Shaping a nanobody to fit a cystatin domain

The strands and loops of this site mix nonpolar side chains with charged ones, so a binder must displace water from the first kind without leaving the second buried and unpaired. The target is a cystatin domain-containing protein from Mirini, and the binder is a nanobody. Every structure and every judgment about binding here is a computational prediction, with nothing measured.

Target sequence: MFRFFVLAFALVAATNAINLDAIKPIAGGLMKGTVAQEKLQSVLAQANSDEKVKSIDNVKMQVVAGIRFIVDFTTQEDKQCTAIWVDAPWKNPKIQNVSVSCK

Starting nanobody: QVQLVESGGGLVQAGGSLRLSCAASGRTSSILIVGWFRQAPGKEREFVAAIIWSSGSTYYADSVKGRFTISRDNAKNTVYLQMNSLKPEDTAVYYCAAAVLDPSGEMNGEFSYWGQGTQVTVSS

The two are predicted to dock like this:
């Protein structure tokens, strides 16, 4: 099952001096990313969270033994939450180490 | 954009070996992970092996550990799958796929680019 999500994030890191290391992805480094809202909703369901996603506010990714997602989102009840998980297609289940915290 | 082309599939007797190749072209500097997947008739596509581009770390499905080896040749932008001790149950179309940093500088966390597939048939 393959999805792509067209969300353009303008990274406001275009300054007078561009640090190439701050722009290029590095293994183990954090990067800006995207995630589909329905994907986030399914991750919450796997974690037995009842939260309903209203909007995704920030997505960071990290290449580890898989891809770690760090996703800030707002619920339908206007709570500010963060979900963290690792997508590792060689594992069962493929979504690992889900952590959801709100406040 | 990244294009992936698999090759090296074919017919082989059980116990034999094949080496698959995945040649990458286009924006290859954006590749973060390359994986091999396979799909047998009537079954869902399943993970086989992956290599993390920057570190060279490798990962395998339990069904292929010890028999298959994923590797890469950075000079040729090519990933290989060495398949040894092949079994009839390894018969499938094999796909390579890549997780990449997209042109906007954002990372899509899923495998977004796929090759056309190469058939591997293992006869008993």
């Amino acid at each position: 099952m393959f999805r792509f999500f067209v969300l353009a994030f303008a990274l406001v890191a275009a300054t007078n001096a561009i640090n190439l290391d701050a722009i290029k992805p590095i293994a183990g480094g954090l990067m800006k990313g995207t995630v589909a809202q329905e994907k986030l909703q399914s991750v919450l369901a796997q974690a037995n969270s009842d939260e309903k996603v209203k909007s995704i506010d920030n997505v960071k990714m990290q290449v580890v033994a898989g891809i770690r997602f760090i996703v800030d989102f707002t619920t339908q009840e206007d709570k500010q939450c963060t979900a963290i998980w690792v997508d590792a297609p060689w594992k069962n289940p493929k979504i690992q180490n889900v952590s959801v915290s709100c406040k | 954009q990244v294009q992936l082309v698999e090759s090296g599939g074919g017919l082989v007797q059980a116990g034999g070996s094949l080496r698959l190749s995945c040649a990458a072209s286009g924006r290859t500097s954006s590749i973060l992970i390359v994986g091999w997947f396979r799909q047998a008739p009537g079954k869902e596509r399943e993970f086989v092996a992956a290599i993390i581009w920057s570190s060279g770390s490798t990962y395998y499905a339990d069904s292929v550990k010890g028999r298959f080896t994923i590797s890469r040749d950075n000079a040729k932008n090519t990933v290989y799958l060495q398949m040894n001790s092949l079994k009839p149950e390894d018969t499938a179309v094999y796909y390579c796929a890549a997780a990449v940093l997209d042109p906007s500088g954002e990372m899509n966390g899923e495998f977004s680019y796929w090759g056309q597939g190469t058939q591997v048939t293992v006869s008993s």

Numbering runs sequentially along each chain, without an antibody scheme. Residues belong to the binder unless assigned to the target, and CDR1, CDR2 and CDR3 are its binding loops. Each design is built from the running best and compared with it.

1. Problem: Ile52 in CDR2 rests against target Val63. What does the replacement I52K do? Solution: It is predicted to be damaging, and the start remains the running best. No reliable pose emerges, but a charge probably sits poorly beside valine, which cannot replace the water it loses.

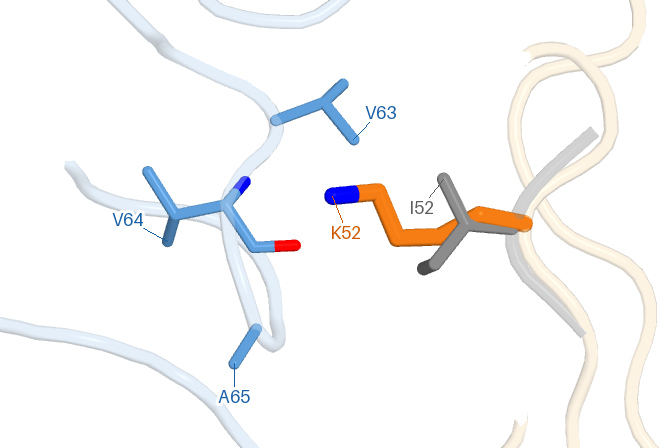
I52K is overlaid on the earlier pose near target Val63, Val64 and Ala65, with the old side chain gray, the new one orange and target residues blue. Only one of the repeated predictions is pictured each time, with dashes for its possible hydrogen bonds; the text goes by what most predictions agree on, which may be fewer bonds.

2. Problem: Ala99 in CDR3 only grazes target Ile67. How does A99W fare? Solution: Predicted affinity rises, making this the running best. The binder shifts, and Trp99 lies against target Ile67, Phe69 and Asp87. Its broad ring seems to cover surface that alanine cannot reach, outweighing the loss of a salt bridge between Glu110 and target Lys39.

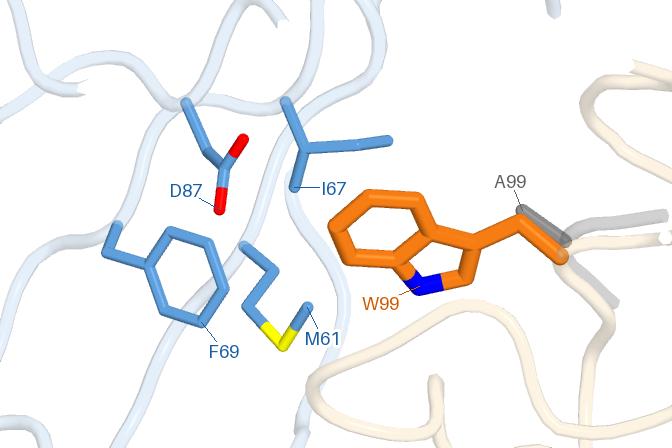
A99W is shown with target Met61, Ile67, Phe69 and Asp87.

3. Problem: Leu32 in CDR1 now lightly touches target Val63. What follows from L32F? Solution: The design underperforms in silico and is dropped. Its placement is uncertain; perhaps the larger, rigid ring fits less well than leucine, although both are nonpolar.

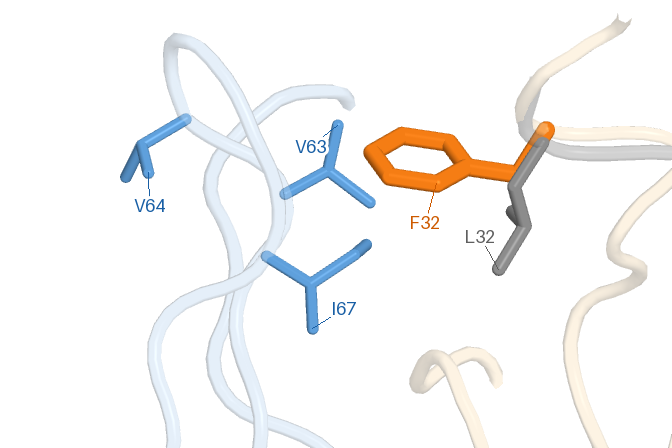
L32F is overlaid on the earlier pose near target Val63, Val64 and Ile67.

4. Problem: Ile33 in CDR1 leans on target Ile67. In CDR3, Glu106 lies against target Lys32, and Gly109 brushes target Thr34, Met61 and Phe69. What comes of I33V+E106Y+G109F? Solution: The modelled interface deteriorates, so none is kept. Without a trustworthy pose, trimming the isoleucine, removing a charge and adding a ring at glycine all remain possible causes.

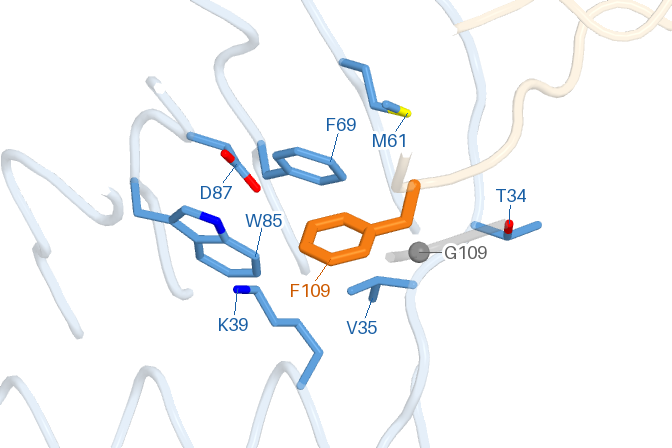
G109F is shown with target Thr34, Val35, Lys39, Met61, Phe69, Trp85 and Asp87.

5. Problem: In CDR2, Ser54 skims target Ala27 and Tyr59 contacts target Ala65 and Trp90, while Glu106 meets target Lys32. How does S54W+Y59I+E106Y compare? Solution: Predicted affinity falls sharply, and the set is discarded. No dependable pose is found. Losing the aromatic contact with target Trp90 may contribute, but no single replacement can be blamed.

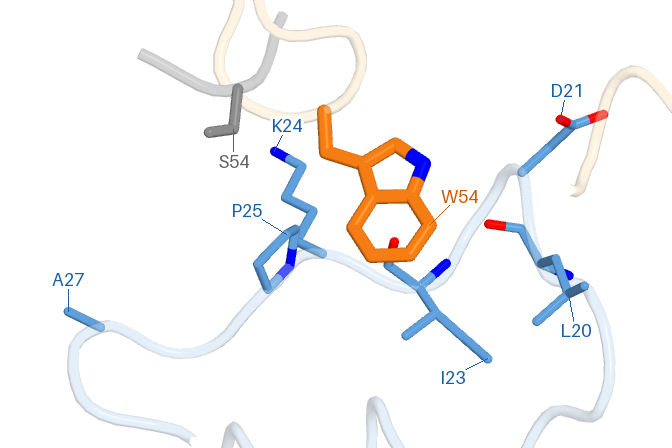
S54W is shown with target Leu20, Asp21, Ile23, Lys24, Pro25 and Ala27.

6. Problem: Leu32 sits at the edge of target Val63. What is the effect of L32D? Solution: It is predicted to be severely damaging, and leucine stays. The pose is unresolved, but aspartate probably brings an unpaired charge to a nonpolar spot. Together with L32F, this suggests that both shape and polarity matter here.

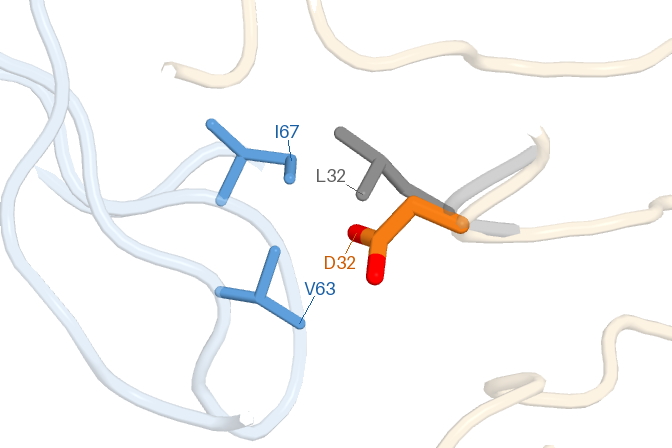
L32D is overlaid on the earlier pose near target Val63 and Ile67.

7. Problem: Ile33 presses against target Ile67. What happens with I33D? Solution: The design greatly underperforms in silico and is set aside. No convincing complex forms. A short, strongly hydrated carboxylate is probably a poor substitute for hydrocarbon resting on hydrocarbon.

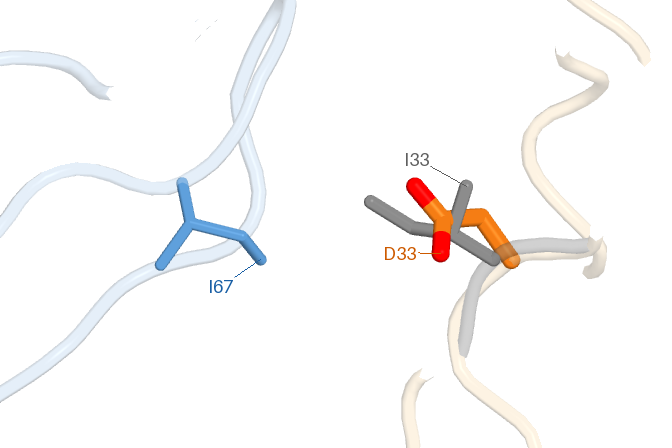
I33D is overlaid on the earlier pose near target Ile67.

8. Problem: Tyr59 lies against target Ala65 and Trp90. Where does Y59R lead? Solution: Predicted affinity falls, so tyrosine is retained. The binder has no well-defined position. Arginine can stack on tryptophan, but its flexible, charged chain may cover this patch less well than a ring.

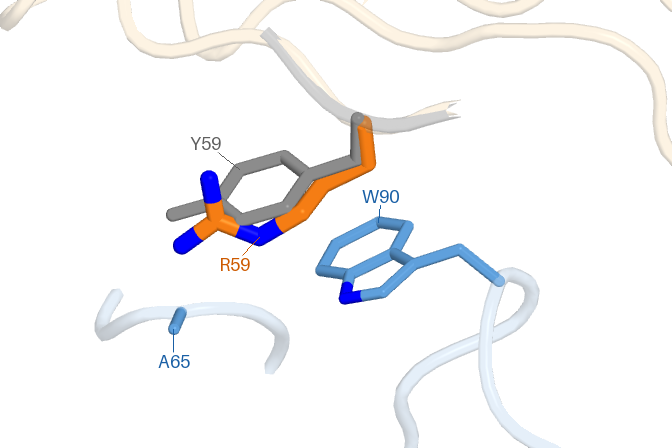
Y59R is overlaid on the earlier pose near target Ala65 and Trp90.

9. Problem: Ser54 makes glancing contact with target Ala27. What does S54F bring? Solution: It is predicted to be tolerated, with about the same result, and the running best stands. Phe54 settles against target Ala27, so an extra nonpolar contact need not bring a gain.

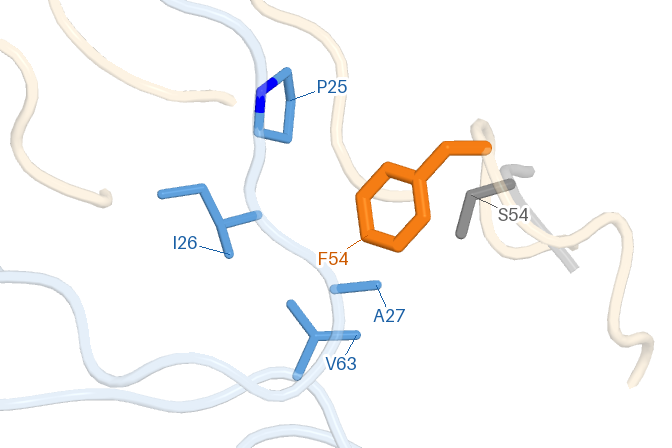
S54F is shown with target Pro25, Ile26, Ala27 and Val63.

10. Problem: In CDR3, Val100 and Ser112 have no lasting target contact. Met107 touches target Met31, Met61 and Ile67 and forms backbone-to-backbone hydrogen bonds with target Lys32 and Thr34. How does V100A+M107V+S112A perform? Solution: The modelled interface improves, and all three enter the running best. In a shifted pose, Val107 keeps the hydrogen bonds and both methionines but leaves target Ile67; neither alanine makes steady contact. Valine favors an extended backbone, which might suit this pairing, though the credit cannot be divided among the replacements.

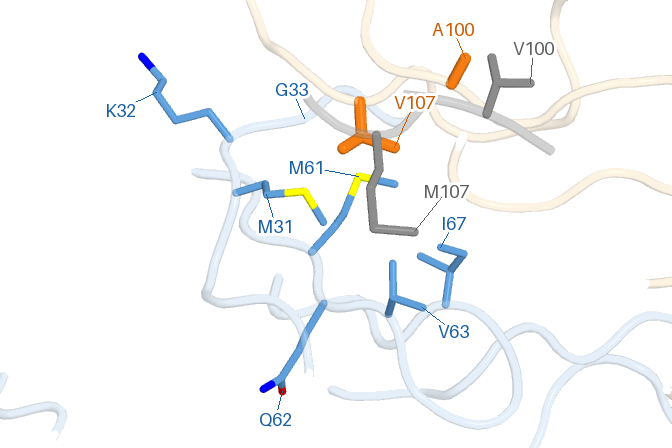
M107V and V100A are shown with target Met31, Lys32, Gly33, Met61, Gln62, Val63 and Ile67.

11. Problem: Ser29 in CDR1 has no stable target contact, Ile52 now grazes target Val63 through Gly66, and Glu106 rests on target Lys32. What results from S29F+I52T+E106G? Solution: This combination underperforms in silico and is not kept. Phe29 finds no steady partner, Thr52 just reaches target Val63 and Val64, and Gly106 only brushes target Lys32 and Gly33. The pose moves, and Trp99 loses target Phe69. Thinner packing may be responsible, though the individual effects are unknown.

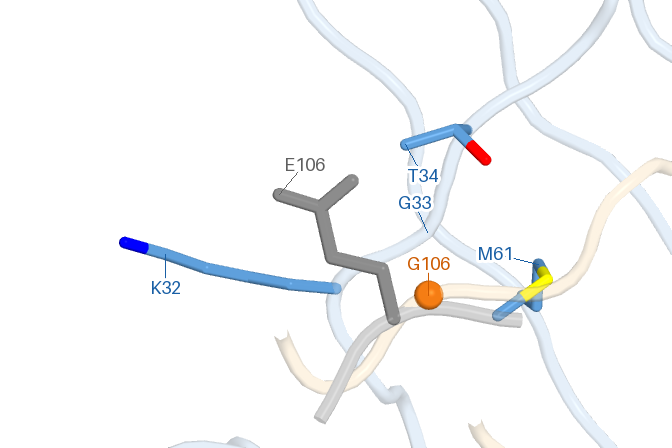
E106G is shown with target Lys32, Gly33, Thr34 and Met61, the old binder overlaid on the new pose.

12. Problem: Tyr59 still contacts target Ala65 and Trp90. How does Y59R behave in the current running best? Solution: It is predicted to be highly damaging and is rejected. The binder shifts, and Arg59 keeps target Trp90 but loses target Ala65. Both tests suggest that tyrosine spans these partners better.

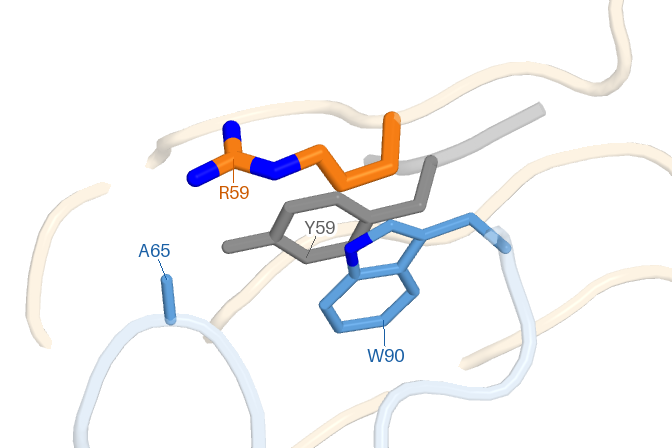
Y59R is shown with target Ala65 and Trp90.

13. Problem: Leu101 in CDR3 now scarcely touches target Met31. What does L101A change? Solution: Predicted affinity rises greatly, giving a new running best. The pose shifts, and Ala101 meets target Ile23. Ser104 gains a backbone hydrogen bond to target Lys24, and Gly105 pairs its backbone with that same residue's. The smaller side chain probably lets CDR3 settle against this target loop.

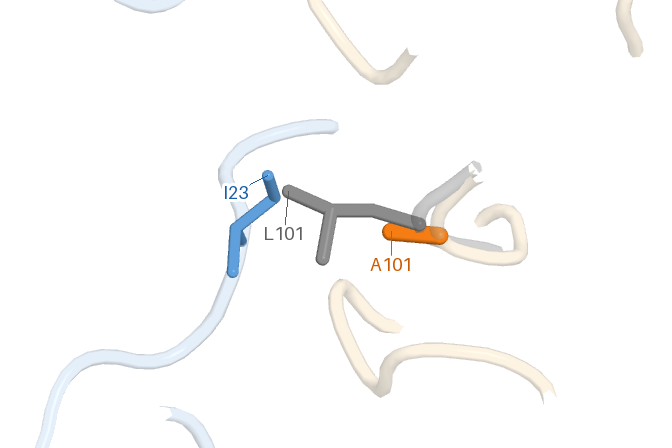
L101A is shown with target Ile23, the old binder overlaid on the new pose.

14. Problem: Ile33 remains against target Ile67. What is the outcome of I33T? Solution: The modelled interface deteriorates badly, so isoleucine stays. No pose can be trusted. Threonine branches like isoleucine, but is shorter and carries a hydroxyl, which probably weakens the nonpolar contact.

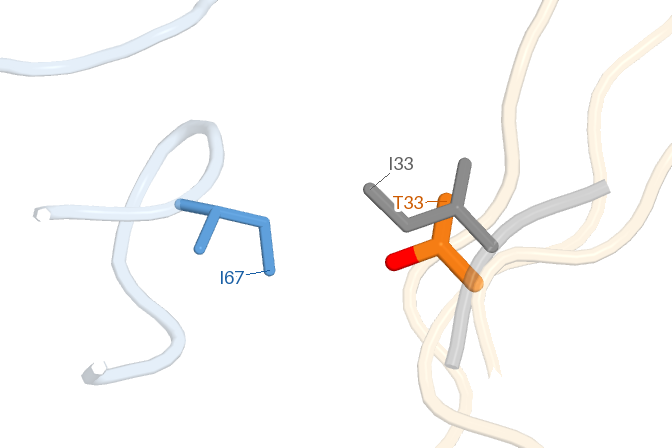
I33T is shown with target Ile67.

15. Problem: Given that same contact between Ile33 and target Ile67, how does I33A fare? Solution: Predicted affinity falls steeply, and the replacement is dropped. Ala33 holds no steady contact. Leu32 also loses target Val63, Trp99 loses target Phe69, and Ser104 loses its bond to target Lys24. Since alanine adds no polarity, isoleucine's bulk appears to matter, perhaps by bracing the surrounding contacts.

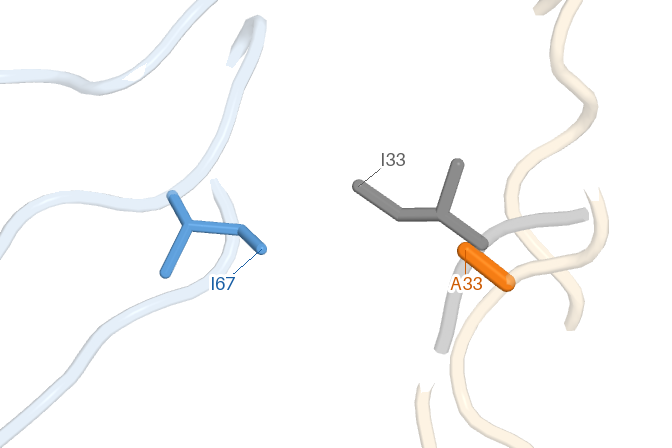
I33A is shown with target Ile67.

16. Problem: Ser104 in CDR3 makes a backbone hydrogen bond to target Lys24. What does S104I do? Solution: It is predicted to be tolerated without clear gain, leaving the running best unchanged. Ile104 has no persistent contact, and Gly105 loses its bond to target Lys24 too. These bonds therefore seem dispensable and may not explain the benefit of L101A.

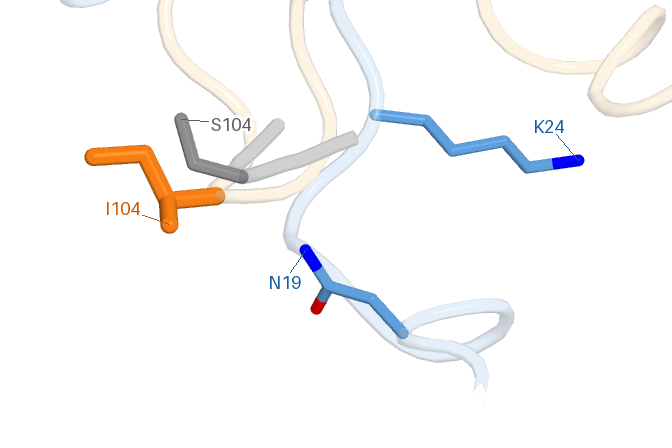
S104I is shown with target Asn19 and Lys24.

The best design overall is design 13, carrying A99W+V100A+L101A+M107V+S112A. It far outperforms the start in silico, and its interface is predicted with confidence.

Final nanobody: QVQLVESGGGLVQAGGSLRLSCAASGRTSSILIVGWFRQAPGKEREFVAAIIWSSGSTYYADSVKGRFTISRDNAKNTVYLQMNSLKPEDTAVYYCAAWAADPSGEVNGEFAYWGQGTQVTVSS

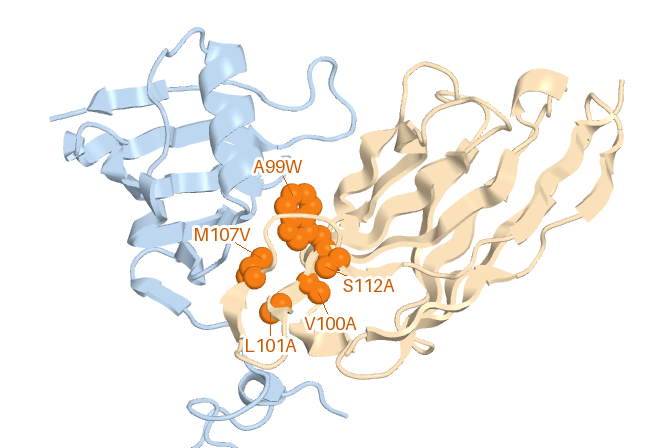
The whole final complex shows the target in pale blue and the binder in pale orange, with side chains that differ from the start as orange spheres.

The predictions favor closely fitted nonpolar side chains for this target. Ile33 supplies branched bulk against target Ile67, Leu32 covers target Ile23, Met31 and Val63, and the large ring of Trp99 spans target Ile67, Phe69 and Asp87. Aromatic Tyr59 bridges target Ala65 and Trp90, while framework Phe47 and CDR2 Ala50 also meet that tryptophan.

Elsewhere in CDR3, the models prefer a small residue at 101, facing target Ile23. Compact Val107 rests on target Met31 and Met61 and pairs its backbone with target Lys32 and Thr34, with Gly109 adding a backbone bond to the latter. Glu106 lies along target Lys24, Lys32 and Thr34, and Arg27 in CDR1 forms a salt bridge with target Asp21, though neither is tested alone. Positions 54 and 104 each accept a larger nonpolar residue without predicted benefit.

The predictions argue against aspartate at 32 or 33, lysine at 52, arginine at 59, phenylalanine at 32, and a smaller or more polar side chain at 33.